# Engineering an antibody Fv against an AlpA family protein

The starting design is an antibody Fv modeled against an AlpA family phage regulatory protein from Cobetia. All effects on binding are estimated from computed structures, and none has been tested experimentally.

Target sequence: MSDTAQALHSEHELRFITTNELIEKTSLSRSKLYKLRNEDPNFPKPIKLGREELRTCQIRWVESEIDQWMTQRMATRG

Starting design: VH: EVQLVESGGGLVQPGGSLRLSCAASGFTFSSYWMSWVRQAPGKGLEWVANITSRTGTTYYLDSLKGRFTISRDNAKNSLYLQMNSLRAEDTAVYYCAREPTDENVKDSPWGQGTLVTVSS VL: DIQMTQSPSSLSASVGDRVTITCRASQGIDYALAWYQQKPGKAPKLLLYAAEVLQSGVPSRFSGSGSGTDFTLTISSLQPEDFATYYCQQQFDYPYTFGQGTKVEIK

Computed backbone of the complex, before any changes:
């Protein structure tokens, strides 16, 4: 349980990460992450900061959702 | 004020080696991906290599793999390019640059460059 | 690698002219494209990023457009300080390649 009453708040603190941080975390290229975003229904959706219609709309990823996705991939190997 | 200052350029014979340095100031160096870009005299810009901020993952222009090594020292706010087995075609001004990203909506600063001349 | 092709390689124009430079990517890069201006003996200066967003301090006569593979840089009314070489750069995937450049000369 990643968010129980024990000291889990510090273990699973809410963090938004940038796409560059996601690339480093996953070791996946920008183009590979773009493909996952479009093709894997279980891949987390980004959070949009600001006016969503603008090209300058910054996005962030919820790190715990990425961690969960990675954990799910680990559980299905083999 | 963001500043990038390259050094270490000079004249070197073919087959020689040279190490370029880039001293960064005015920003949190450890948070940014960094790159080297070069420009041969009278020619266009050529992206050489980059290095990521946290893991130090590197990527190179394919033709330079095995000869050039990019590295960084976050404690010294410094970026390096080790160039081995130099050839005449490596003659260029080498620029240090902070990588543009979708998270960087401000200046994409470049240094003024350091000249490397490979000639016998 | 993603190849970036600029057109034209050079052009001659007069002060006040409208100038258009194009850049084509060998595969889709969404809008991950930057434009740089370089004057002789100087480092390149960022003009636009995300294909159409002006960098701070860049005059509004510069504009950009495009997505996917086809991009343009437009200077609406050329000024004396705009005679320079312009480069596009894709920022989608490694290596972050440049176009070969477009030299804008005074007629």
């Amino acid at each position: 349980m990643s968010d129980t009453a024990q000291a889990l708040h510090s273990e699973h603190e809410l963090r938004f990460i940038t796409t560059n941080e996601l690339i480093e975390k996953t070791s996946l290229s920008r183009s590979k992450l773009y493909k996952l975003r479009n093709e894997d229904p279980n891949f987390p959706k980004p959070i949009k900061l600001g006016r969503e219609e603008l090209r300058t709309c910054q996005i962030r990823w919820v790190e715990s959702e990425i961690d969960q996705w990675m954990t799910q991939r680990m559980a299905t190997r083999g | 004020e963001v500043q990038l200052v390259e050094s270490g350029g000079g004249l070197v014979q073919p087959g020689g080696s040279l190490r370029l340095s880039c001293a960064a100031s005015g920003f949190t160096f450890s948070s940014y991906w960094m790159s080297w870009v070069r420009q041969a005299p009278g020619k266009g810009l050529e992206w050489v290599a980059n290095i990521t901020s946290r893991t130090g993952t590197t990527y190179y222009l394919d033709s330079l793999k095995g000869r050039f090594t990019i590295s960084r020292d976050n404690a010294k706010n410094s970026l390096y390019l080790q160039m081995n087995s130099l050839r005449a075609e490596d003659t260029a001004v080498y620029y240090c640059a902070r990588e543009p990203t979708d998270e960087n909506v401000k200046d994409s600063p470049w240094g003024q460059g350091t000249l490397v001349t490979v000639s016998s | 690698d993603i190849q970036m092709t600029q057109s034209p390689s050079s052009l001659s124009a007069s002060v006040g002219d409208r100038v258009t430079i194009t850049c084509r990517a060998s595969q889709g890069i969404d809008y991950a494209l930057a434009w740089y201006q370089q004057k002789p003996g100087k480092a390149p200066k960022l003009l636009l990023y995300a294909a159409e967003v002006l960098q701070s301090g860049v005059p509004s006569r510069f504009s950009g457009s495009g997505s996917g593979t086809d991009f343009t840089l437009t200077i609406s009314s050329l000024q004396p300080e705009d005679f320079a070489t312009y480069y596009c750069q894709q920022q989608f995937d490694y290596p972050y390649t440049f176009g070969q450049g477009t030299k804008v000369e005074i007629k």

Residues are numbered sequentially along each chain, without an antibody numbering scheme.

The heavy chain sits against a target helix. Heavy W33, in CDR-H1, lies on target N20, I23 and E24, and joins heavy T52, S53 and R54 of CDR-H2 in hydrogen bonding to that glutamate. In CDR-H3, heavy D102 forms a salt bridge with target R30. Light F92 rests on target S31 and Y34, also helical, while light Y31 and E52 meet R55 in a target loop.

Each step is compared with the parent sequence, the best design up to that point.

## Step 1: Heavy S53A with light D30Y, A32T and L54H

The predicted call for these four mutations is enhanced binding. In CDR-L1, light D30 only grazes target Y34, whereas tyrosine packs against both Y34 and target N38. Light T32 also reaches Y34, which alanine does not. Heavy A53 gives up the serine's hydrogen bond to target E24 but keeps the backbone one, and light position 54 makes no lasting contact with either residue. Better burial of Y34 is a plausible explanation. All four enter the parent sequence.

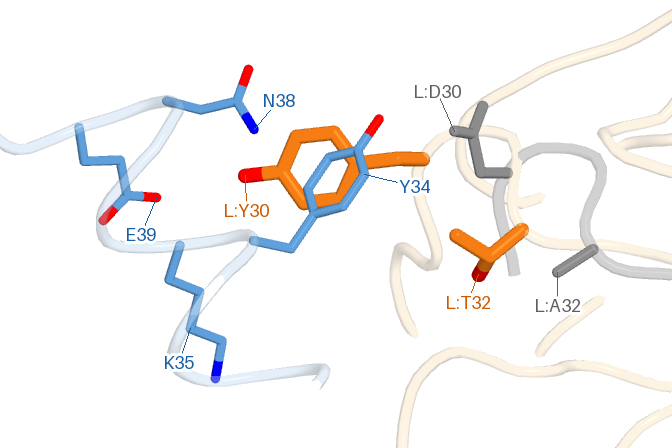
Light D30Y and A32T near target Y34, K35 and N38, with old side chains gray, new ones orange and target residues blue. The close-ups each come from a single predicted structure, whose polar contacts are dashed; the text goes by what most predictions agree on, which may be fewer bonds.

## Step 2: Heavy T101D with light F92L

The takeaway for heavy T101D with light F92L is that predicted binding improves. Leucine, in CDR-L3, covers target S31 and Y34 as phenylalanine does, with less bulk. Heavy D101 only brushes target T18 and N20, where threonine packs on N20. Nearby, heavy E103 trades packing on target T18 and R60 for a salt bridge with target R37. Either mutation could be responsible, and both are carried forward.

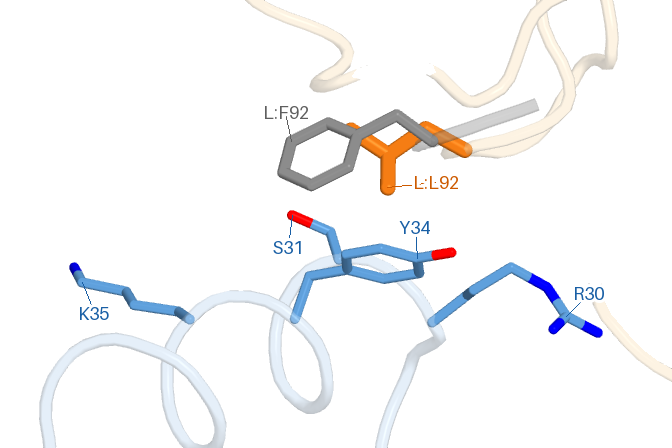
Light F92L beside target R30, S31, Y34 and K35.

## Step 3: Heavy T52V and A53K with light Y30S and E52Q

Given these four mutations, predicted binding drops sharply. The variant cannot be placed reliably on the target, so explanations must come from the parent. Valine lacks the hydroxyl that heavy T52 offers target E24, serine removes the light-chain ring from target Y34, and neutral glutamine cannot form light E52's salt bridge with target R55. Heavy A53K also adds bulk and charge near E24. The parent stands.

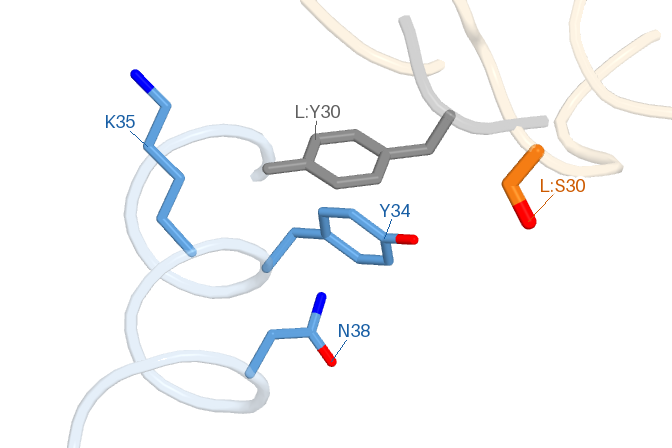
Light Y30S near target Y34, K35 and N38.

## Step 4: Heavy R54G with light Y30D, L92F and D93E

Engineered into the parent sequence, this set is expected to loosen binding greatly. No dependable bound structure emerges. Light positions 30 and 92, both against target Y34, revert to their starting residues, and light D93, at the edge of target S31, grows longer. Heavy R54 bonds to target E24 through its backbone, which glycine may make too flexible. None is kept.

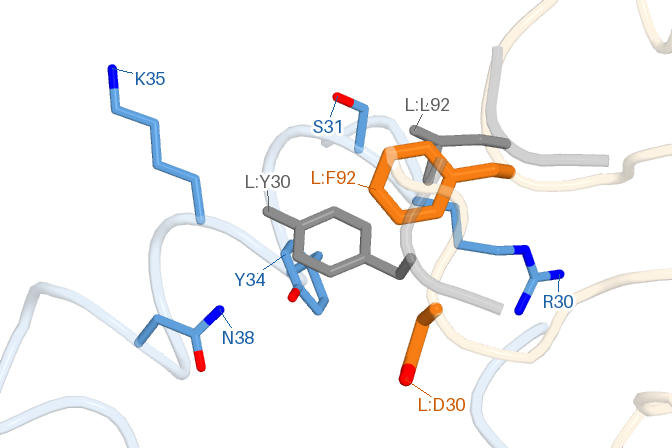
Light L92F and Y30D near target S31, Y34 and N38.

## Step 5: Light Y30D and L92F

For light Y30D and L92F alone, the prediction is reduced binding. Both still touch target Y34, and F92 adds a backbone hydrogen bond with target S31. However, light T32 leaves Y34 and heavy E103 loses its salt bridge to target R37. The milder decline suggests that heavy R54G, light D93E or both deepen the loss in step 4. The parent is retained.

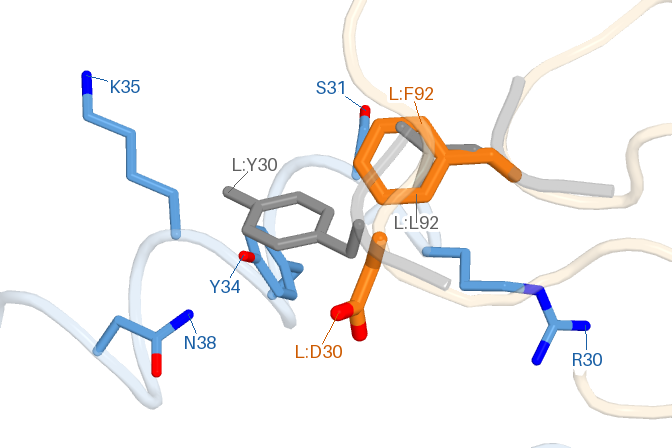
Light L92F and Y30D beside target R30, S31, Y34 and N38.

## Step 6: Heavy T52I and D102Y

With heavy T52I and D102Y, modeled binding deteriorates severely. The variant has no trustworthy placement. Isoleucine removes the hydroxyl that bonds to target E24, while tyrosine puts a large ring where aspartate lightly touches target T18, T19, I59 and R60. Lost hydrogen bonding or crowding could explain the result, and the pair is discarded.

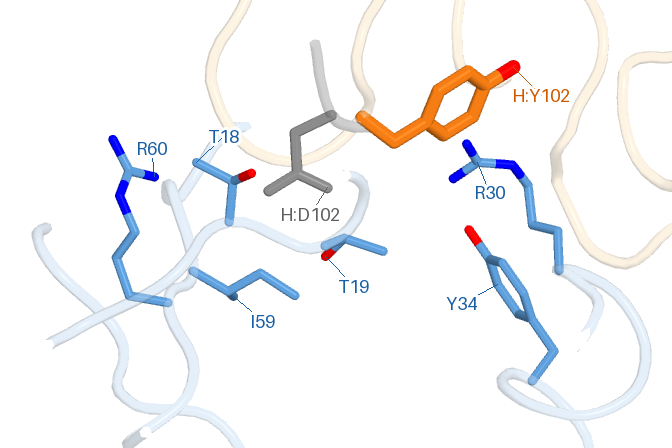
Heavy D102Y near target T18, T19, I59 and R60, with the variant laid onto the parent's pose.

## Step 7: Heavy A53K, D102E and E103D with light Y96M

Predicted binding falls with these four mutations. Heavy K53, E102 and D103 form salt bridges with target E21, R30 and R60, respectively, and E102 also engages target Y34. Against this, shortening heavy E103 forfeits its bonds to target Y34 and R37, and heavy W33 loses its hydrogen bond to target E24. Light position 96 still just skims R30. New charge pairs apparently fail to repay the disruption, and the parent stands.

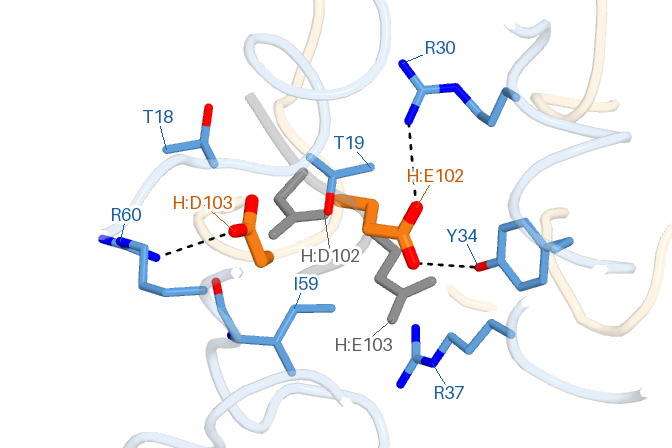
Heavy E103D and D102E near target R30, Y34, R37 and R60, with the parent laid onto the new pose.

## Step 8: Heavy T55K with light Y31H, E52D and L92E

Introduced together, these mutations are predicted to weaken binding greatly. The bound arrangement becomes uncertain. Lysine removes the heavy T55 hydroxyl near target E24, and light H31 and D52 shorten side chains that rest on target R55. Light E92 puts a charge where leucine covers target S31 and Y34, which may be costly to bury. The set is dropped.

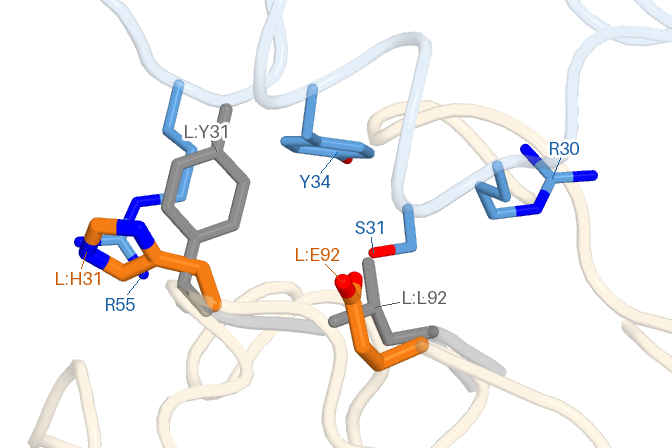
Light L92E and Y31H near target S31, Y34 and R55, with the variant laid onto the parent's pose.

## Step 9: Heavy D101H with light L92H

The computed verdict on heavy D101H with light L92H is much weaker binding. Heavy position 101 stays marginal, just reaching target N20. Light H92 makes a backbone hydrogen bond with target S31, and light D93 also bonds to that serine, but light positions 92 and 32 both lose target Y34. Uncovering this ring is a likely cost. Neither mutation is kept.

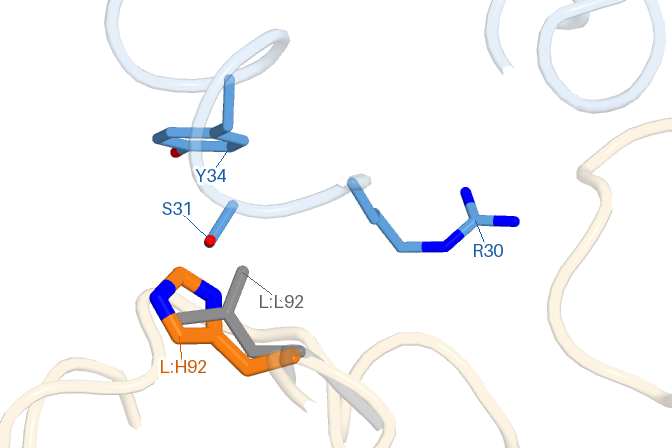
Light L92H beside target R30, S31 and Y34.

## Step 10: Light Y30I and L92F

Light Y30I with L92F leaves predicted binding worse. Both residues still pack on target Y34, so their own contacts do not explain the result. Across the interface, heavy W33 loses its packing and hydrogen bond with target E24, although heavy T55 moves against that residue. A subtle change in seating may be involved. The parent remains.

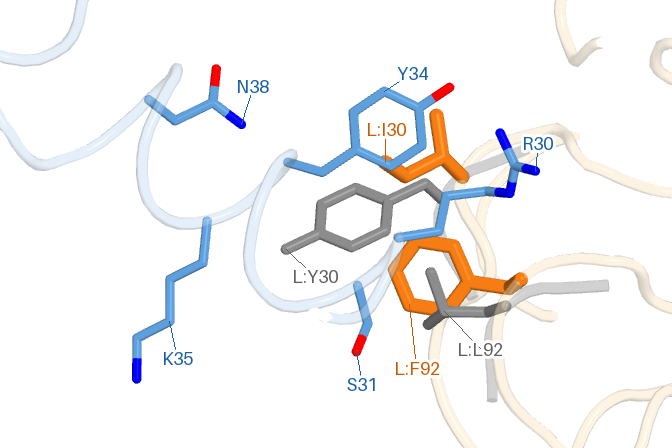
Light L92F and Y30I near target S31, Y34 and N38.

## Step 11: Heavy T55S, E103R and N104I with light L92P

Binding is expected to decline with this combination. Reversing the charge at heavy position 103 redirects it from target Y34, R37 and I59 to target T18 and E21. Heavy I104 lacks the amide that bonds to the target C57 backbone, and barely reaches target Q58. Heavy S55 keeps only its backbone bond to target E24, and light P92 no longer covers Y34. Any of these losses could matter, and the parent is retained.

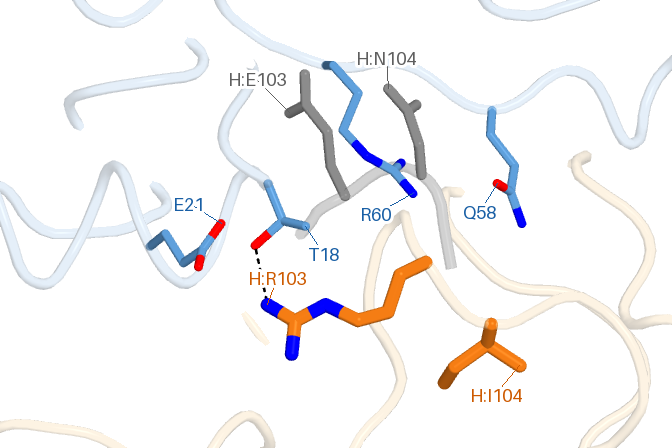
Heavy E103R and N104I near target T18, E21, Q58 and R60, with the parent laid onto the new pose.

## Step 12: Heavy T52H with light L92D

Placed in the parent sequence, heavy T52H and light L92D loosen predicted binding substantially. Histidine touches target E24 without threonine's hydrogen bond. Aspartate keeps target S31 but loses target Y34, as does light T32, and the heavy E103 salt bridge to target R37 disappears. Disturbing both the E24 and Y34 patches may account for the size of the loss. Both mutations are set aside.

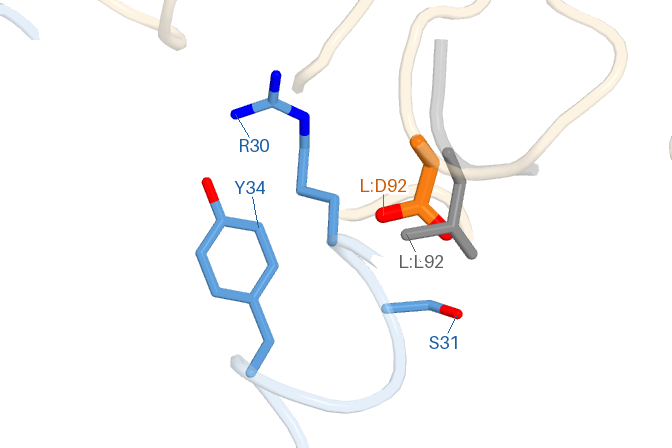
Light L92D beside target R30, S31 and Y34.

## Step 13: Light Y31N and Q91Y

For light Y31N with Q91Y, the predicted call is stronger binding. In CDR-L3, glutamine scarcely reaches target R30, whereas tyrosine packs against it and adds a backbone hydrogen bond. Aromatic rings suit arginine's flat, charged end, which may explain the gain. Light N31 gives up target R55 and only grazes target Y34. Heavy R54 and D101 settle against target E24 and N20, respectively, while heavy E103 loses its salt bridge to target R37. The two mutations, whose effects are not separated, enter the parent sequence.

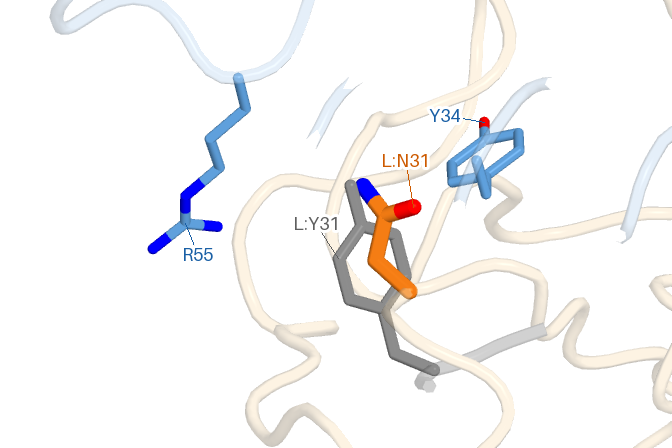
Light Y31N with target Y34 and R55.

## Step 14: Heavy T55H, D101H and D102W with light Y30E

The takeaway for this set is that modeled binding deteriorates. In the new parent, heavy D102 hydrogen bonds to target T19 and R60; tryptophan instead lies on target R30. Heavy H101 still contacts target T18 and N20, heavy H55 loses threonine's side-chain bond to target E24, and light E30 loses target N38. The whole Fv shifts, taking heavy W33 off E24 and bringing heavy R54 near the like-charged target R15. This displacement probably contributes, and the parent stands.

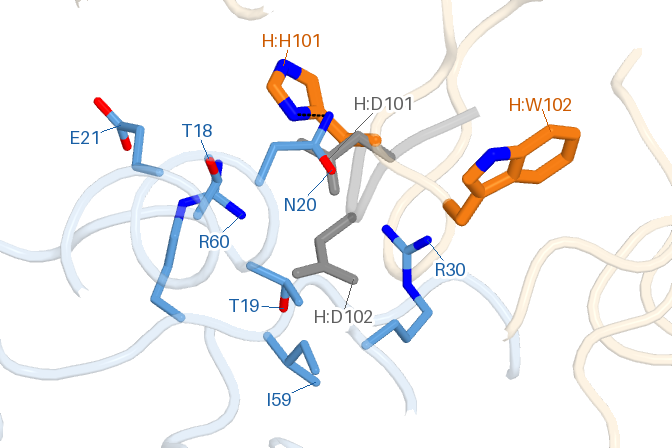
Heavy D101H and D102W near target T18, T19, N20, R30 and R60.

## Step 15: Heavy T52D and D102K with light Y30F and V53I

Given these mutations, predicted binding falls steeply. No convincing complex is obtained. Heavy D52 would put a negative charge beside target E24, and heavy K102 a positive one near target R60, so repulsion is a reasonable suspect. Light F30 and I53 are milder changes, at positions facing target Y34 and T56, respectively. None is carried forward.

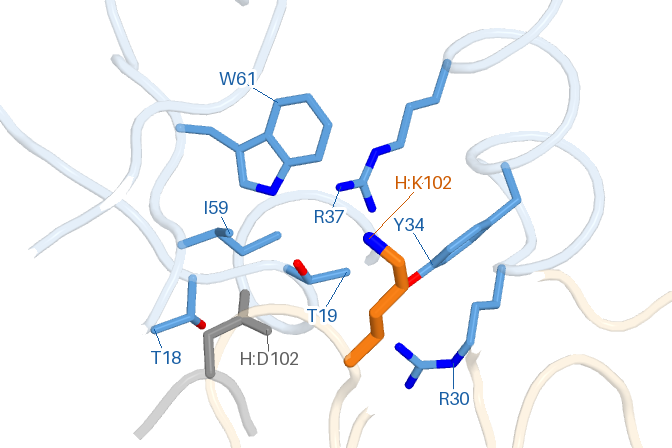
Heavy D102K near target T19, R30 and I59, with the variant laid onto the parent's pose.

## Step 16: Light Y30V and V53E

Engineered into the parent, light Y30V and V53E are expected to loosen binding. Valine at position 30 reaches target Y34 but not N38. In CDR-L2, glutamate loses the packing on target T56 and forms no salt bridge with nearby target R55. Backbone hydrogen bonds from light H54, S60 and F62 to R55 also vanish, suggesting that V53 helps seat this target loop. The parent is kept.

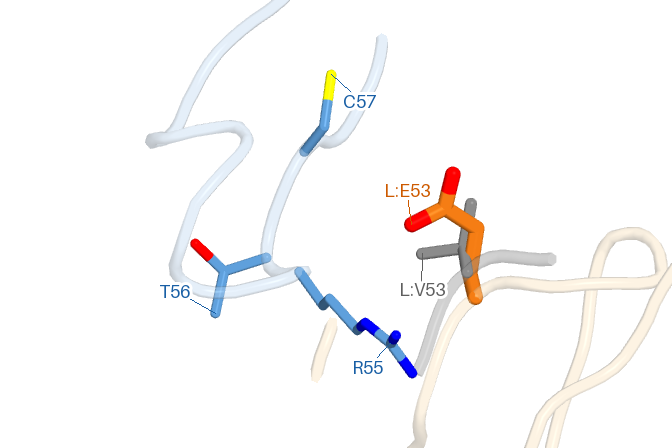
Light V53E beside target R55, T56 and C57.

## Step 17: Heavy D101S with light H54L

Heavy D101S with light H54L is predicted to do essentially nothing to binding. Serine gives up aspartate's hydrogen bonds to target T18 and N20. Leucine preserves histidine's packing and backbone bond with target R55. The D101 bonds may be worth little, or the two changes may offset each other. The parent is unchanged.

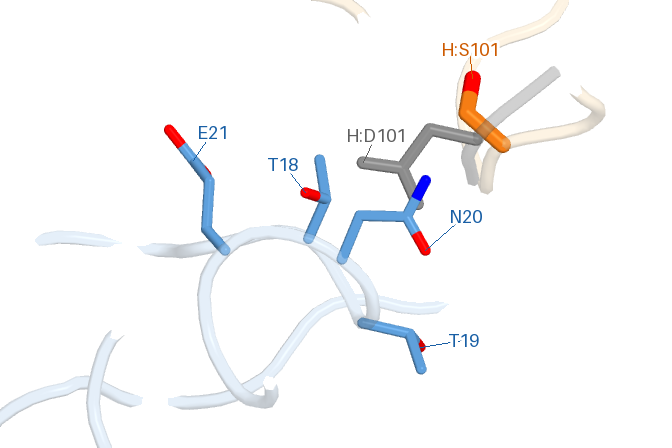
Heavy D101S near target T18, T19, N20 and E21.

## Step 18: Heavy A53Q, D102L and N104H with light D93E

With these four mutations, computed binding deteriorates greatly. Heavy L102 has no lasting target contact, abandoning aspartate's hold on target T19, I59 and R60. Heavy H104 leaves target T56 and Q58. Heavy Q53 keeps its backbone bond to target E24, although heavy W33 stops packing there. Light E93 gains a hydrogen bond to target S31, apparently too little to offset the detachment of CDR-H3. The parent stands.

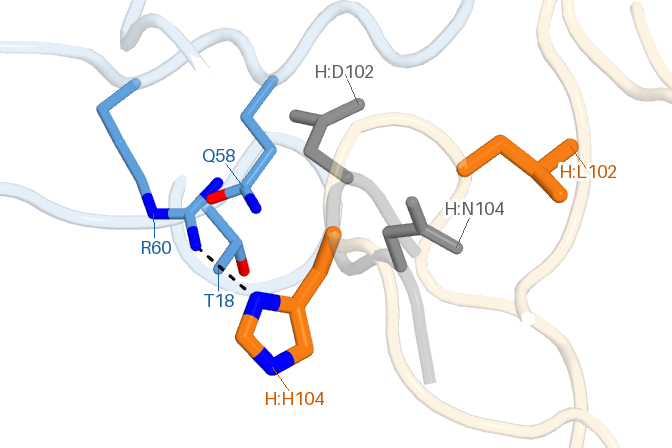
Heavy D102L and N104H near target T18, Q58 and R60, with the parent laid onto the new pose.

## The resulting design

The best design is that of step 13. It carries heavy S53A and T101D with light D30Y, Y31N, A32T, L54H, Q91Y and F92L. Its predicted binding is far better than that of the starting design, and its interface is modeled with moderate confidence.

Final design: VH: EVQLVESGGGLVQPGGSLRLSCAASGFTFSSYWMSWVRQAPGKGLEWVANITARTGTTYYLDSLKGRFTISRDNAKNSLYLQMNSLRAEDTAVYYCAREPDDENVKDSPWGQGTLVTVSS VL: DIQMTQSPSSLSASVGDRVTITCRASQGIYNTLAWYQQKPGKAPKLLLYAAEVHQSGVPSRFSGSGSGTDFTLTISSLQPEDFATYYCQQYLDYPYTFGQGTKVEIK

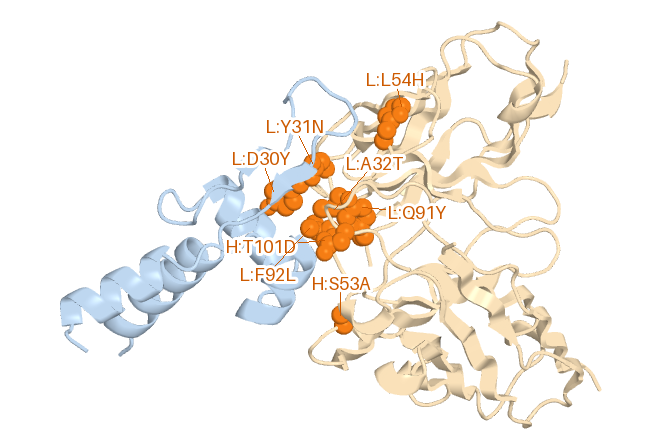
The whole final complex, with the target pale blue, the binder pale orange and side chains that differ from the start as orange spheres.

## What this target wants from a binder

Every step changes several residues, so these preferences are inferred from recurring patterns.

Around target E24, the predictions favor heavy W33 for packing and the small hydroxyl side chains of heavy T52 and T55 for hydrogen bonding. Heavy positions 53 and 54 add backbone bonds, with alanine sufficient at 53. Every variant that replaces heavy T52 fares far worse.

Around target R30, S31, Y34 and N38, they favor close packing by uncharged residues: tyrosine at light 30 and 91, threonine at light 32 and leucine at light 92. Variants with charged, polar or proline residues at light 92 all lose ground, as do those returning to phenylalanine.

In CDR-H3, they favor aspartate at heavy 102, against target T19, I59 and R60, and asparagine at heavy 104, against target T56 and Q58. Heavy 101 appears more tolerant. At the target R55 and T56 loop, the preference is for a small nonpolar residue at light 53, with neighboring backbone bonds intact.

The predictions argue against uncovering target Y34, displacing heavy W33 from target E24, and adding bulk or positive charge at heavy 102. They give little support to gaining a salt bridge at the expense of these contacts.